This post follows a nanobody against the CRISPR-associated endonuclease Cas2 from *Vibrio alfacsensis*.

Target sequence: MLVLACFDIEDDKTRRQVGHLLGGYGDRVQRSVFEVLFKNPQECKKVFDDLMNIIDDGDDLRFYPLCKRCADKAVGSIENPGDLNRPLVI

Starting nanobody, numbered straight along the chain as shown: QVQLQESGGGLVQAGGSLRLSCAASGSDFILKRMGWYRQAPGKLRELVAAITGNGKTEYADSVKGRFTISRDNAKNTVYLQMNSLKAEDTAVYYCNAIRKSGPDEYDYWGQGTQVTVSS

Co-folded model of the target and the binder:
């Protein structure tokens, strides 16, 4: 289950904590954007809930699930966005 | 199901120290807030100290500078170091934790541990 995880977190310590947790499931692709791979929807919900219990009120956390067909069509200037398990496709 | 188990209470002389511990068991979820409340006979339950999942702390004015709350996320355990204890600190101390899961919020309480400060 591929997910685009995006966040806007004011506190530097909290932001690093969120990035560290997400780094266990995928790669940072922009400063506040990770491409993460979850085993199933239950793992996705657990990780989202854990992150919601770390951040403050007013911080923004978003998960956008990407279907394989949509991820296969992703394009980028530097790397193949949305392809954690595929060779370079640009 | 999260369960809270308190330890470290007891009898201590005024000016002494105690360290309370509260372990959360039953899951490996991150808890939004863990903390300590206390209730003396004939008084309302009051916040003593709390710590959030990102490590931010809150203290009652009556304990600032004497009590220190800390959290071990790996053990899912909160600690309250109580120094310079006074007779007025005598109470039952309750561990509390809050977890958010989607739209839901869960509130957990321990059984309480007695702290008695003798003159």
């Amino acid at each position: 289950m591929l997910v685009l995880a995006c966040f806007d977190i004011e506190d530097d310590k909290t932001r690093r904590q969120v990035g560290h947790l997400l780094g266990g499931y995928g790669d940072r692709v922009q400063r506040s954007v990770f491409e993460v791979l979850f085993k199933n929807p239950q793992e996705c919900k657990k990780v989202f809930d854990d992150l919601m219990n770390i951040i403050d009120d007013g911080d923004d956390l978003r998960f956008y699930p990407l279907c394989k067909r949509c991820a296969d069509k992703a394009v980028g200037s530097i790397e193949n966005p949305g392809d954690l398990n595929r060779p370079l496709v640009i | 199901q999260v369960q809270l188990q308190e330890s470290g209470g007891g009898l201590v002389q005024a000016g002494g120290s105690l360290r309370l511990s509260c372990a959360a068991s039953g899951s490996d979820f991150i808890l939004k807030r863990m903390g300590w409340y206390r209730q003396a006979p004939g008084k309302l339950r009051e916040l003593v100290a709390a710590i959030t999942g990102n490590g931010k702390t809150e203290y009652a004015d009556s304990v600032k500078g004497r009590f220190t709350i800390s959290r071990d996320n790996a053990k899912n355990t909160v600690y309250l170091q109580m120094n310079s204890l006074k007779a007025e600190d005598t109470a039952v101390y309750y561990c509390n934790a809050i977890r958010k899961s989607g739209p839901d919020e869960y509130d957990y309480w321990g059984q309480g541990t007695q702290v008695t400060v003798s003159s």

Everything said here about structure and binding comes from computer prediction; none of it has been measured in a laboratory.

The first step makes two swaps in the starting design, which serves as the baseline: phenylalanine 29 to glutamate in CDR1 and arginine 99 to phenylalanine in CDR3. Together they are predicted to destabilize the complex severely, and the baseline stays. In the baseline, the binder's Phe29 rests against the target's Lys46, while its Arg99 forms a salt bridge with the target's Asp49. With both swaps in place, the model finds no reliable way to dock the two proteins. Phenylalanine carries no charge to pair with Asp49, which probably contributes, but the two swaps can't be separated.

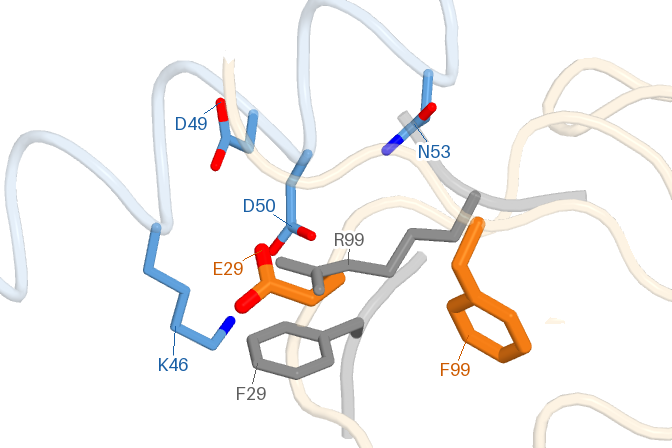
Phe29 to glutamate and Arg99 to phenylalanine, laid onto the earlier design's pose, with the old side chains in gray, the new ones in orange and target residues Lys46, Asp49, Asp50 and Asn53 in blue. Only one of the repeated predictions is pictured each time, with dashes for its possible hydrogen bonds; some don't hold up in repeat predictions, and the text doesn't count them.

The next step pairs isoleucine 30 to threonine in CDR1 with lysine 100 to arginine in CDR3. The predicted effect is strongly negative, so the baseline is unchanged. Ile30 lies against the target's Asp50 and Ile54, and its backbone hydrogen-bonds to Asp50 and Asn53. Lys100 also reaches Asn53 through its backbone. The variant has no dependable predicted pose, so the fate of these contacts is unknown. Threonine is smaller and more polar than isoleucine, which may weaken the contact with Ile54.

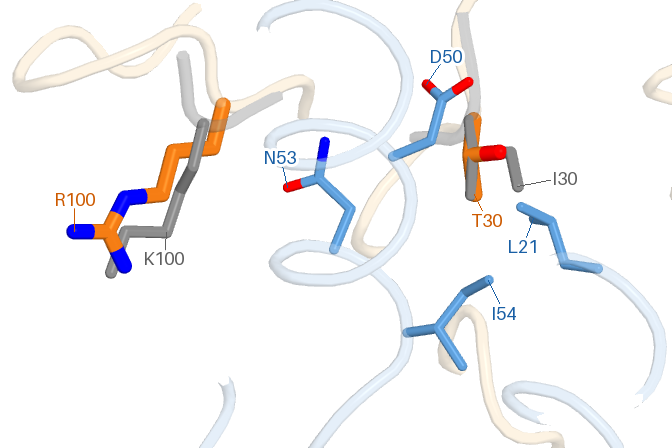
Ile30 to threonine and Lys100 to arginine, beside target residues Leu21, Asp50, Asn53 and Ile54.

Step three swaps arginine 99 to phenylalanine again, this time with serine 101 to asparagine, also in CDR3. The modelled interface deteriorates badly, and the baseline holds. Ser101 hydrogen-bonds to the target's Lys45 and Asp49, so both edited residues meet Asp49 in the baseline. The binding arrangement is again lost. Giving up the positive charge at 99 is a likely factor, though asparagine's larger side chain could matter too.

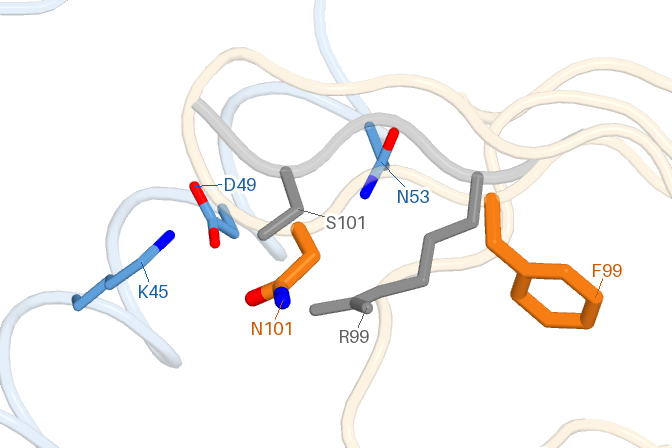
Ser101 to asparagine and Arg99 to phenylalanine, laid onto the earlier design's pose, near target residues Lys45, Asp49 and Asn53.

Step four combines phenylalanine 29 to tyrosine in CDR1 with lysine 56 to proline in CDR2. This is expected to reduce affinity, a plain loss rather than a collapse, and the baseline stays. Tyr29 keeps only light contact with the target's Lys46 and Asp50. At the other site, the binder's Lys56 had a salt bridge with the target's Asp56, and Pro56 has no lasting contact at all. Proline has no charge to offer Asp56, which plausibly accounts for part of the loss.

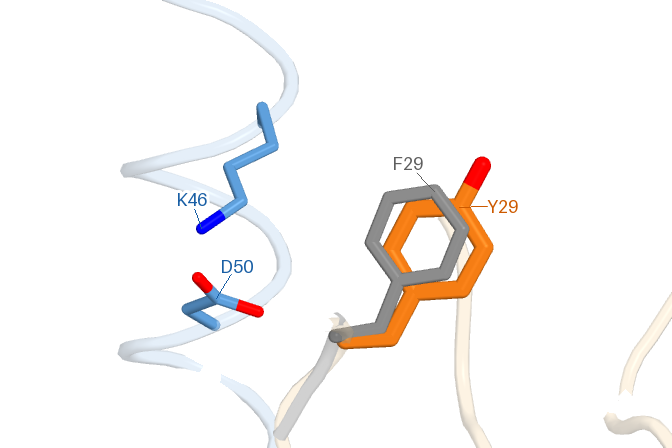
Phe29 to tyrosine, next to target residues Lys46 and Asp50.

Step five is a single swap in CDR1, lysine 32 to arginine. It is predicted to destabilize the complex strongly, and the baseline remains. Lys32 sits against the target's Asn53, and the arginine version yields no trustworthy pose. Since arginine keeps the positive charge, charge alone doesn't seem to be what this position needs; the bulkier side chain may fit poorly.

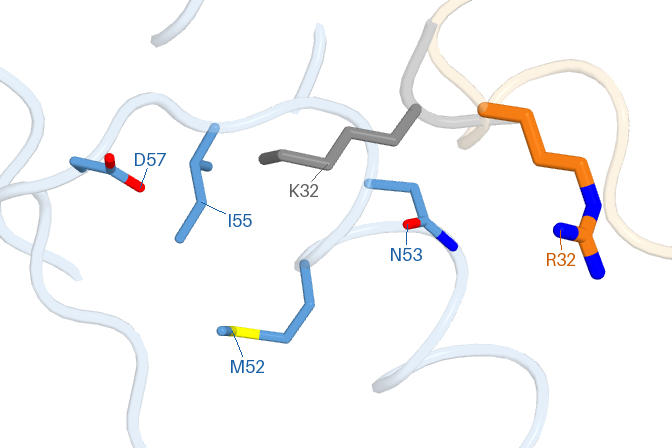
Lys32 to arginine, laid onto the earlier design's pose, with target residues Met52, Asn53, Ile55 and Asp57.

Step six joins isoleucine 30 to threonine with serine 101 to arginine. Affinity is expected to fall sharply, and nothing is carried forward. The baseline's Ile30 contacts with the target's Asp50, Asn53 and Ile54 are at stake, as are Ser101's hydrogen bonds to Lys45 and Asp49, and the model can't place the variant with confidence. Arginine at 101 would bring a positive charge close to Lys45, a possible source of repulsion, but the pair leaves the blame undivided.

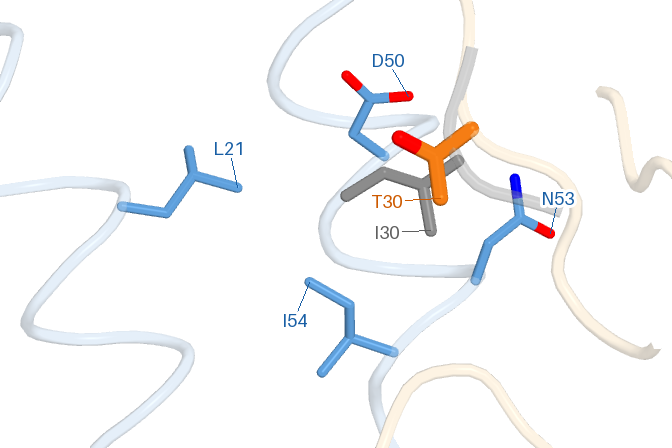
Ile30 to threonine, laid onto the earlier design's pose, with target residues Leu21, Asp50, Asn53 and Ile54.

Step seven returns to position 32, with lysine to tyrosine. The predicted effect is again strongly negative, and the baseline stands. The contact at stake is the one with the target's Asn53, and once more no credible pose emerges. Tyrosine is bulkier than lysine, as arginine is, so limited room around this side chain would fit both results.

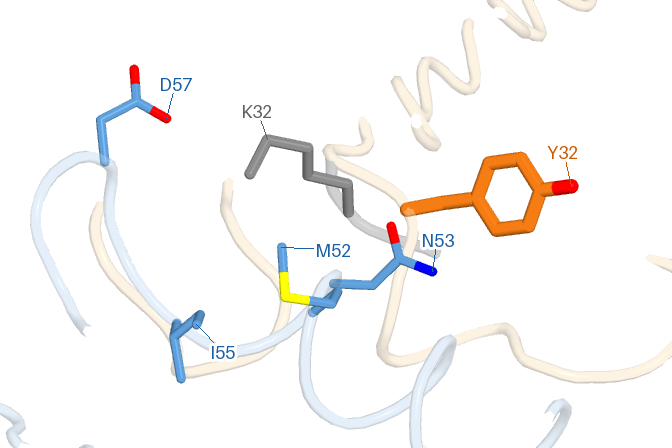
Lys32 to tyrosine, laid onto the earlier design's pose, with target residues Met52, Asn53, Ile55 and Asp57.

Step eight swaps lysine 56 to arginine in CDR2 and aspartate 104 to threonine in CDR3. The modelled interface improves, and this design becomes the new baseline. Arg56 keeps the salt bridge with the target's Asp56, while residue 104 has no steady contact with the target before or after. Keeping a positive charge opposite Asp56 is consistent with the gain, but the contacts don't show why arginine would beat lysine, or whether Thr104 helps.

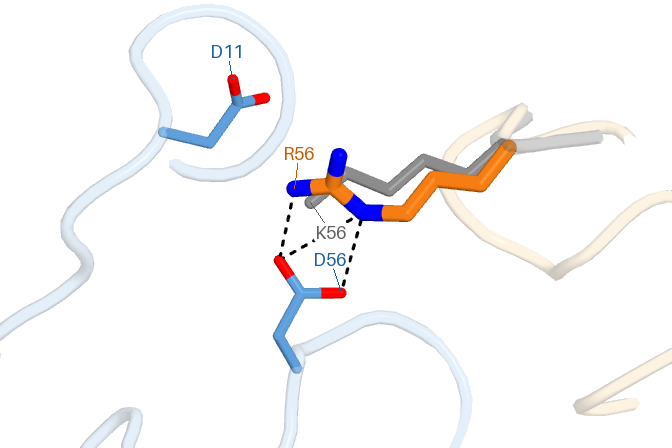
Lys56 to arginine, facing target residues Asp11 and Asp56.

Step nine, built on that new baseline, changes two CDR1 neighbors: phenylalanine 29 to tyrosine and isoleucine 30 to leucine. The pair is predicted to destabilize the complex strongly, so the baseline is kept. Phe29 had rested on the target's Lys46, and Ile30 on Asp50 and Ile54. Both replacements are conservative, one still aromatic and the other still nonpolar, yet the predicted pose falls apart. The contacts don't explain so large a drop.

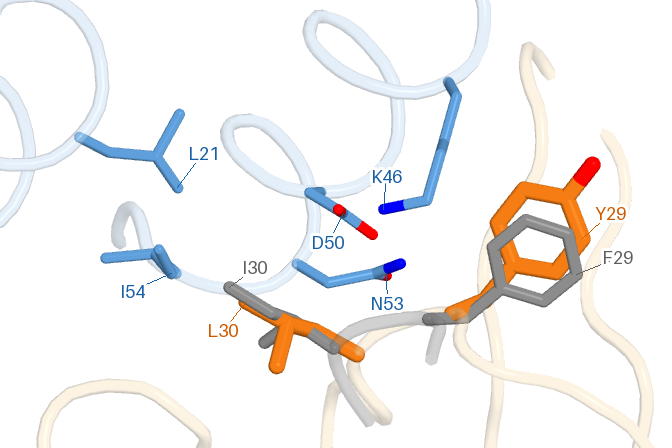
Ile30 to leucine and Phe29 to tyrosine, near target residues Leu21, Lys46, Asp50, Asn53 and Ile54.

Step ten swaps leucine 31 to asparagine in CDR1 and asparagine 54 to valine in CDR2. A large loss of affinity is expected, and the baseline stays. Leu31 only grazes the target's Asn53, but the binder's Asn54 is busy: it hydrogen-bonds to the target's Thr14 and Asp56 and to the backbone of Ile54, and it nestles against Thr14 and Ile54. No dependable pose survives. Valine's side chain can't form hydrogen bonds, a likely part of the problem.

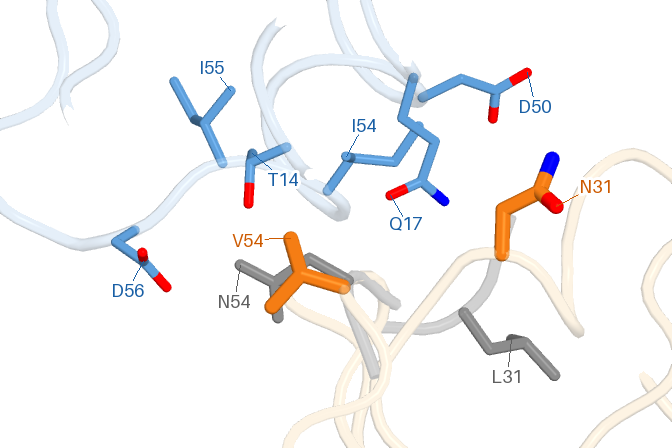
Asn54 to valine and Leu31 to asparagine, laid onto the earlier design's pose, with target residues Thr14, Gln17, Asp50, Ile54, Ile55 and Asp56.

Step eleven is leucine 31 to isoleucine alone. The modelled interface deteriorates sharply, and the baseline is retained. Ile31 touches the target's Asn53 as lightly as leucine did. Nearby, Ile30 and Lys32 gain contacts with Asn53, and Lys32 also reaches the backbone of Ile55, while Gly53 in CDR2 loses its backbone hydrogen bond to the target's Gln17. That single loss against several gains doesn't account for the size of the drop.

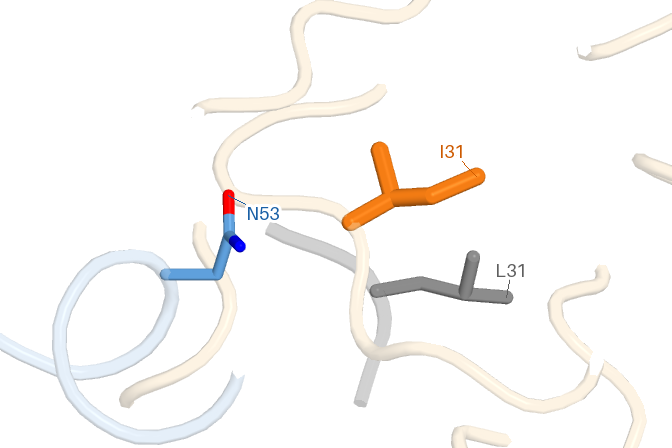
Leu31 to isoleucine, beside target residue Asn53.

Step twelve swaps glycine 55 to aspartate in CDR2 and aspartate 107 to glutamate in CDR3. Together they are expected to enhance affinity, and the result is the new baseline. Gly55 made only passing contact with the target's Lys13; Asp55 forms a salt bridge with it. Residue 107 has no steady contact in either version. The new pairing of opposite charges is the likeliest reason for the gain, though the swaps weren't tested apart.

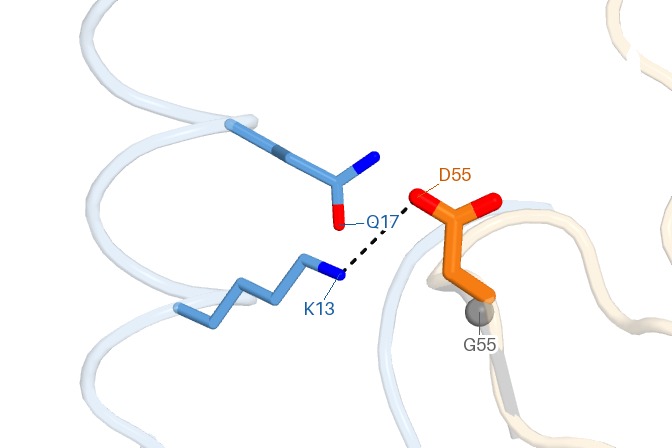
Gly55 to aspartate, with target residues Lys13 and Gln17.

Step thirteen changes serine 101 to glycine in CDR3. The predicted effect is strongly negative, and the baseline is unchanged. Ser101's hydrogen bonds to the target's Lys45 and Asp49 disappear, and Gly101 keeps no steady contact. A new backbone hydrogen bond from Lys32 to Asn53 doesn't make up for it. Glycine has no side chain with which to replace serine's polar group, which probably explains much of the loss.

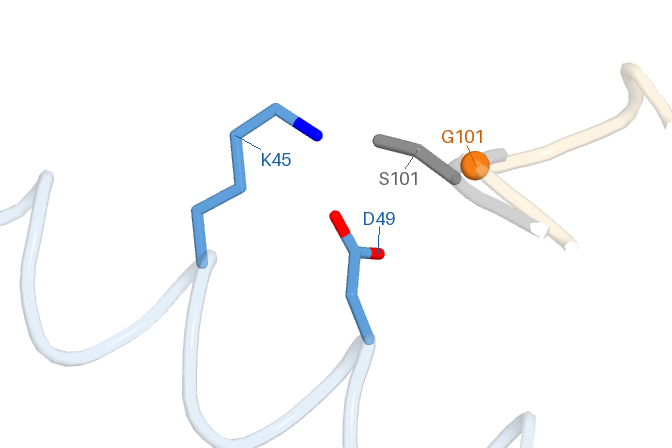
Ser101 to glycine, near target residues Lys45 and Asp49.

Step fourteen puts tryptophan in place of glycine 102, next door. It is predicted to destabilize the complex strongly, so the baseline stays. Trp102 does gain contacts: backbone hydrogen bonds to the target's Lys45 and Asp49, and a surface against Phe48. Elsewhere, though, Asp28 loses its salt bridge with Lys46, Phe29 comes away from that same lysine, and Gly53 loses its link to Gln17. The bulky ring system may push the binder out of its earlier fit.

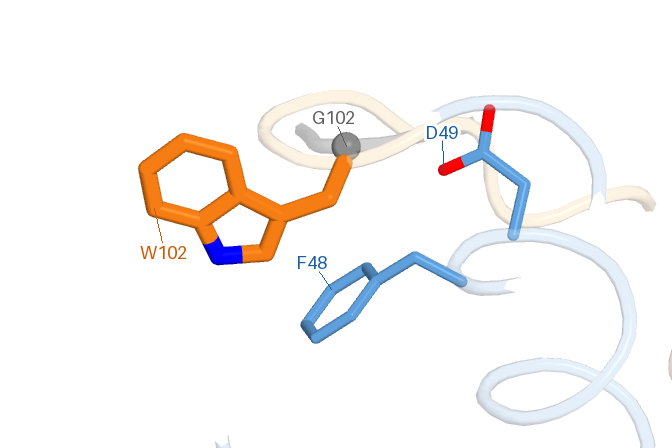
Gly102 to tryptophan, near target residues Phe48 and Asp49.

Step fifteen pairs asparagine 54 to histidine in CDR2 with serine 101 to valine in CDR3. Affinity is expected to drop steeply, and the baseline holds. Both residues are hydrogen-bonding hubs, Asn54 toward the target's Thr14, Ile54 and Asp56, and Ser101 toward Lys45 and Asp49. The model no longer gives a reliable pose. Valine, like glycine before it, can't supply serine's side-chain hydrogen bonds, while the share owed to histidine stays unknown.

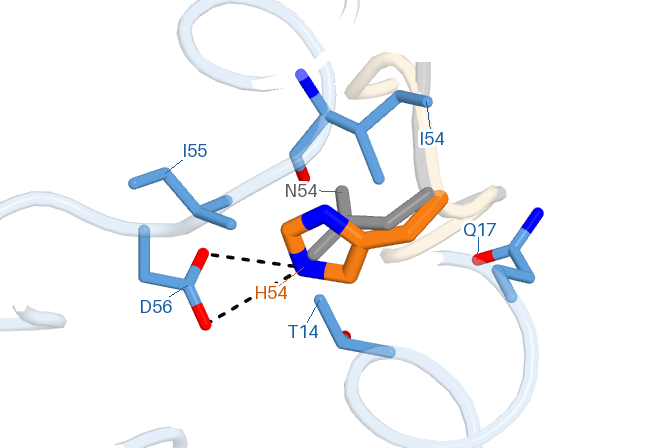
Asn54 to histidine, with target residues Thr14, Gln17, Ile54, Ile55 and Asp56.

Step sixteen swaps leucine 31 to tyrosine in CDR1. This one is predicted to stabilize the complex, and it replaces the baseline. Tyr31 brushes the target's Asn53 just as lightly as leucine did, so the listed contacts give no reason for the improvement.

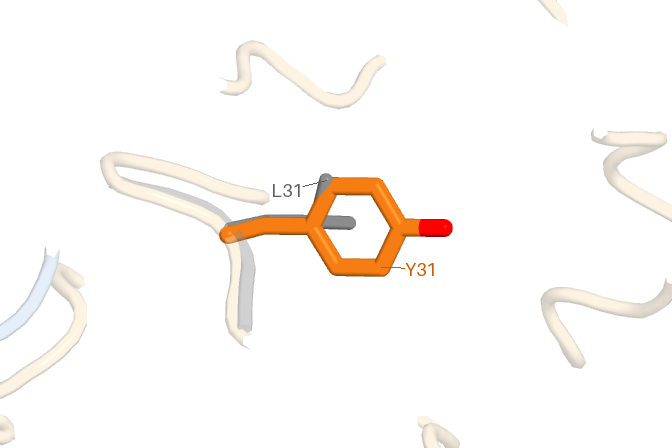
Leu31 to tyrosine, with no target residue close enough to be drawn.

That last baseline is the best design overall, predicted to be far better than the start. It carries Tyr31, Asp55, Arg56, Thr104 and Glu107.

Final design: QVQLQESGGGLVQAGGSLRLSCAASGSDFIYKRMGWYRQAPGKLRELVAAITGNDRTEYADSVKGRFTISRDNAKNTVYLQMNSLKAEDTAVYYCNAIRKSGPTEYEYWGQGTQVTVSS

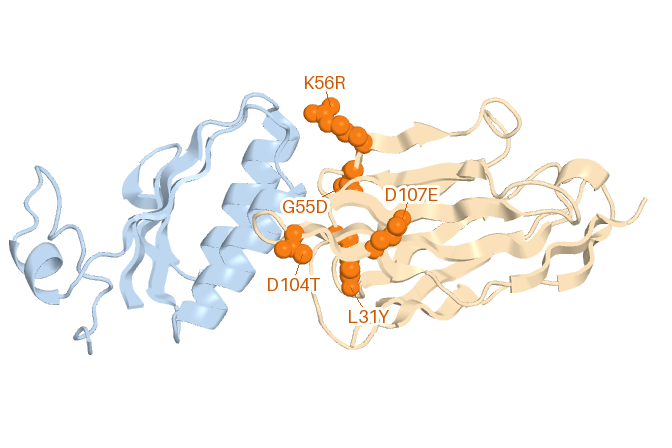
The whole final complex, with the target in pale blue, the binder in pale orange and the side chains that differ from the start as orange spheres.

What does this target want from a binder? Its surface here mixes lysines with aspartates, and the predictions favor matching each with the opposite charge. In CDR2, that means a positive side chain at 56 for the target's Asp56, and an acid at 55 for Lys13. Arginine at 99, facing Asp49, fits the same pattern, though its replacement was only tried alongside other swaps.

Polar side chains matter as well. Serine at 101 is well supported, since glycine alone costs a great deal, and Asn54 looks worth keeping for its several hydrogen bonds, with the caution that both of its replacements came in pairs.

In CDR1, the predictions favor lysine at 32 over arginine or tyrosine, and tyrosine at 31 over leucine or isoleucine, for reasons the contacts leave open. Phe29 and Ile30 are best left alone for now: every pair that altered them did worse, even with similar side chains, but neither was tested singly. What to avoid is losing charge opposite the aspartates, removing the polar group at 101, and placing a bulky tryptophan at 102, where glycine is favored.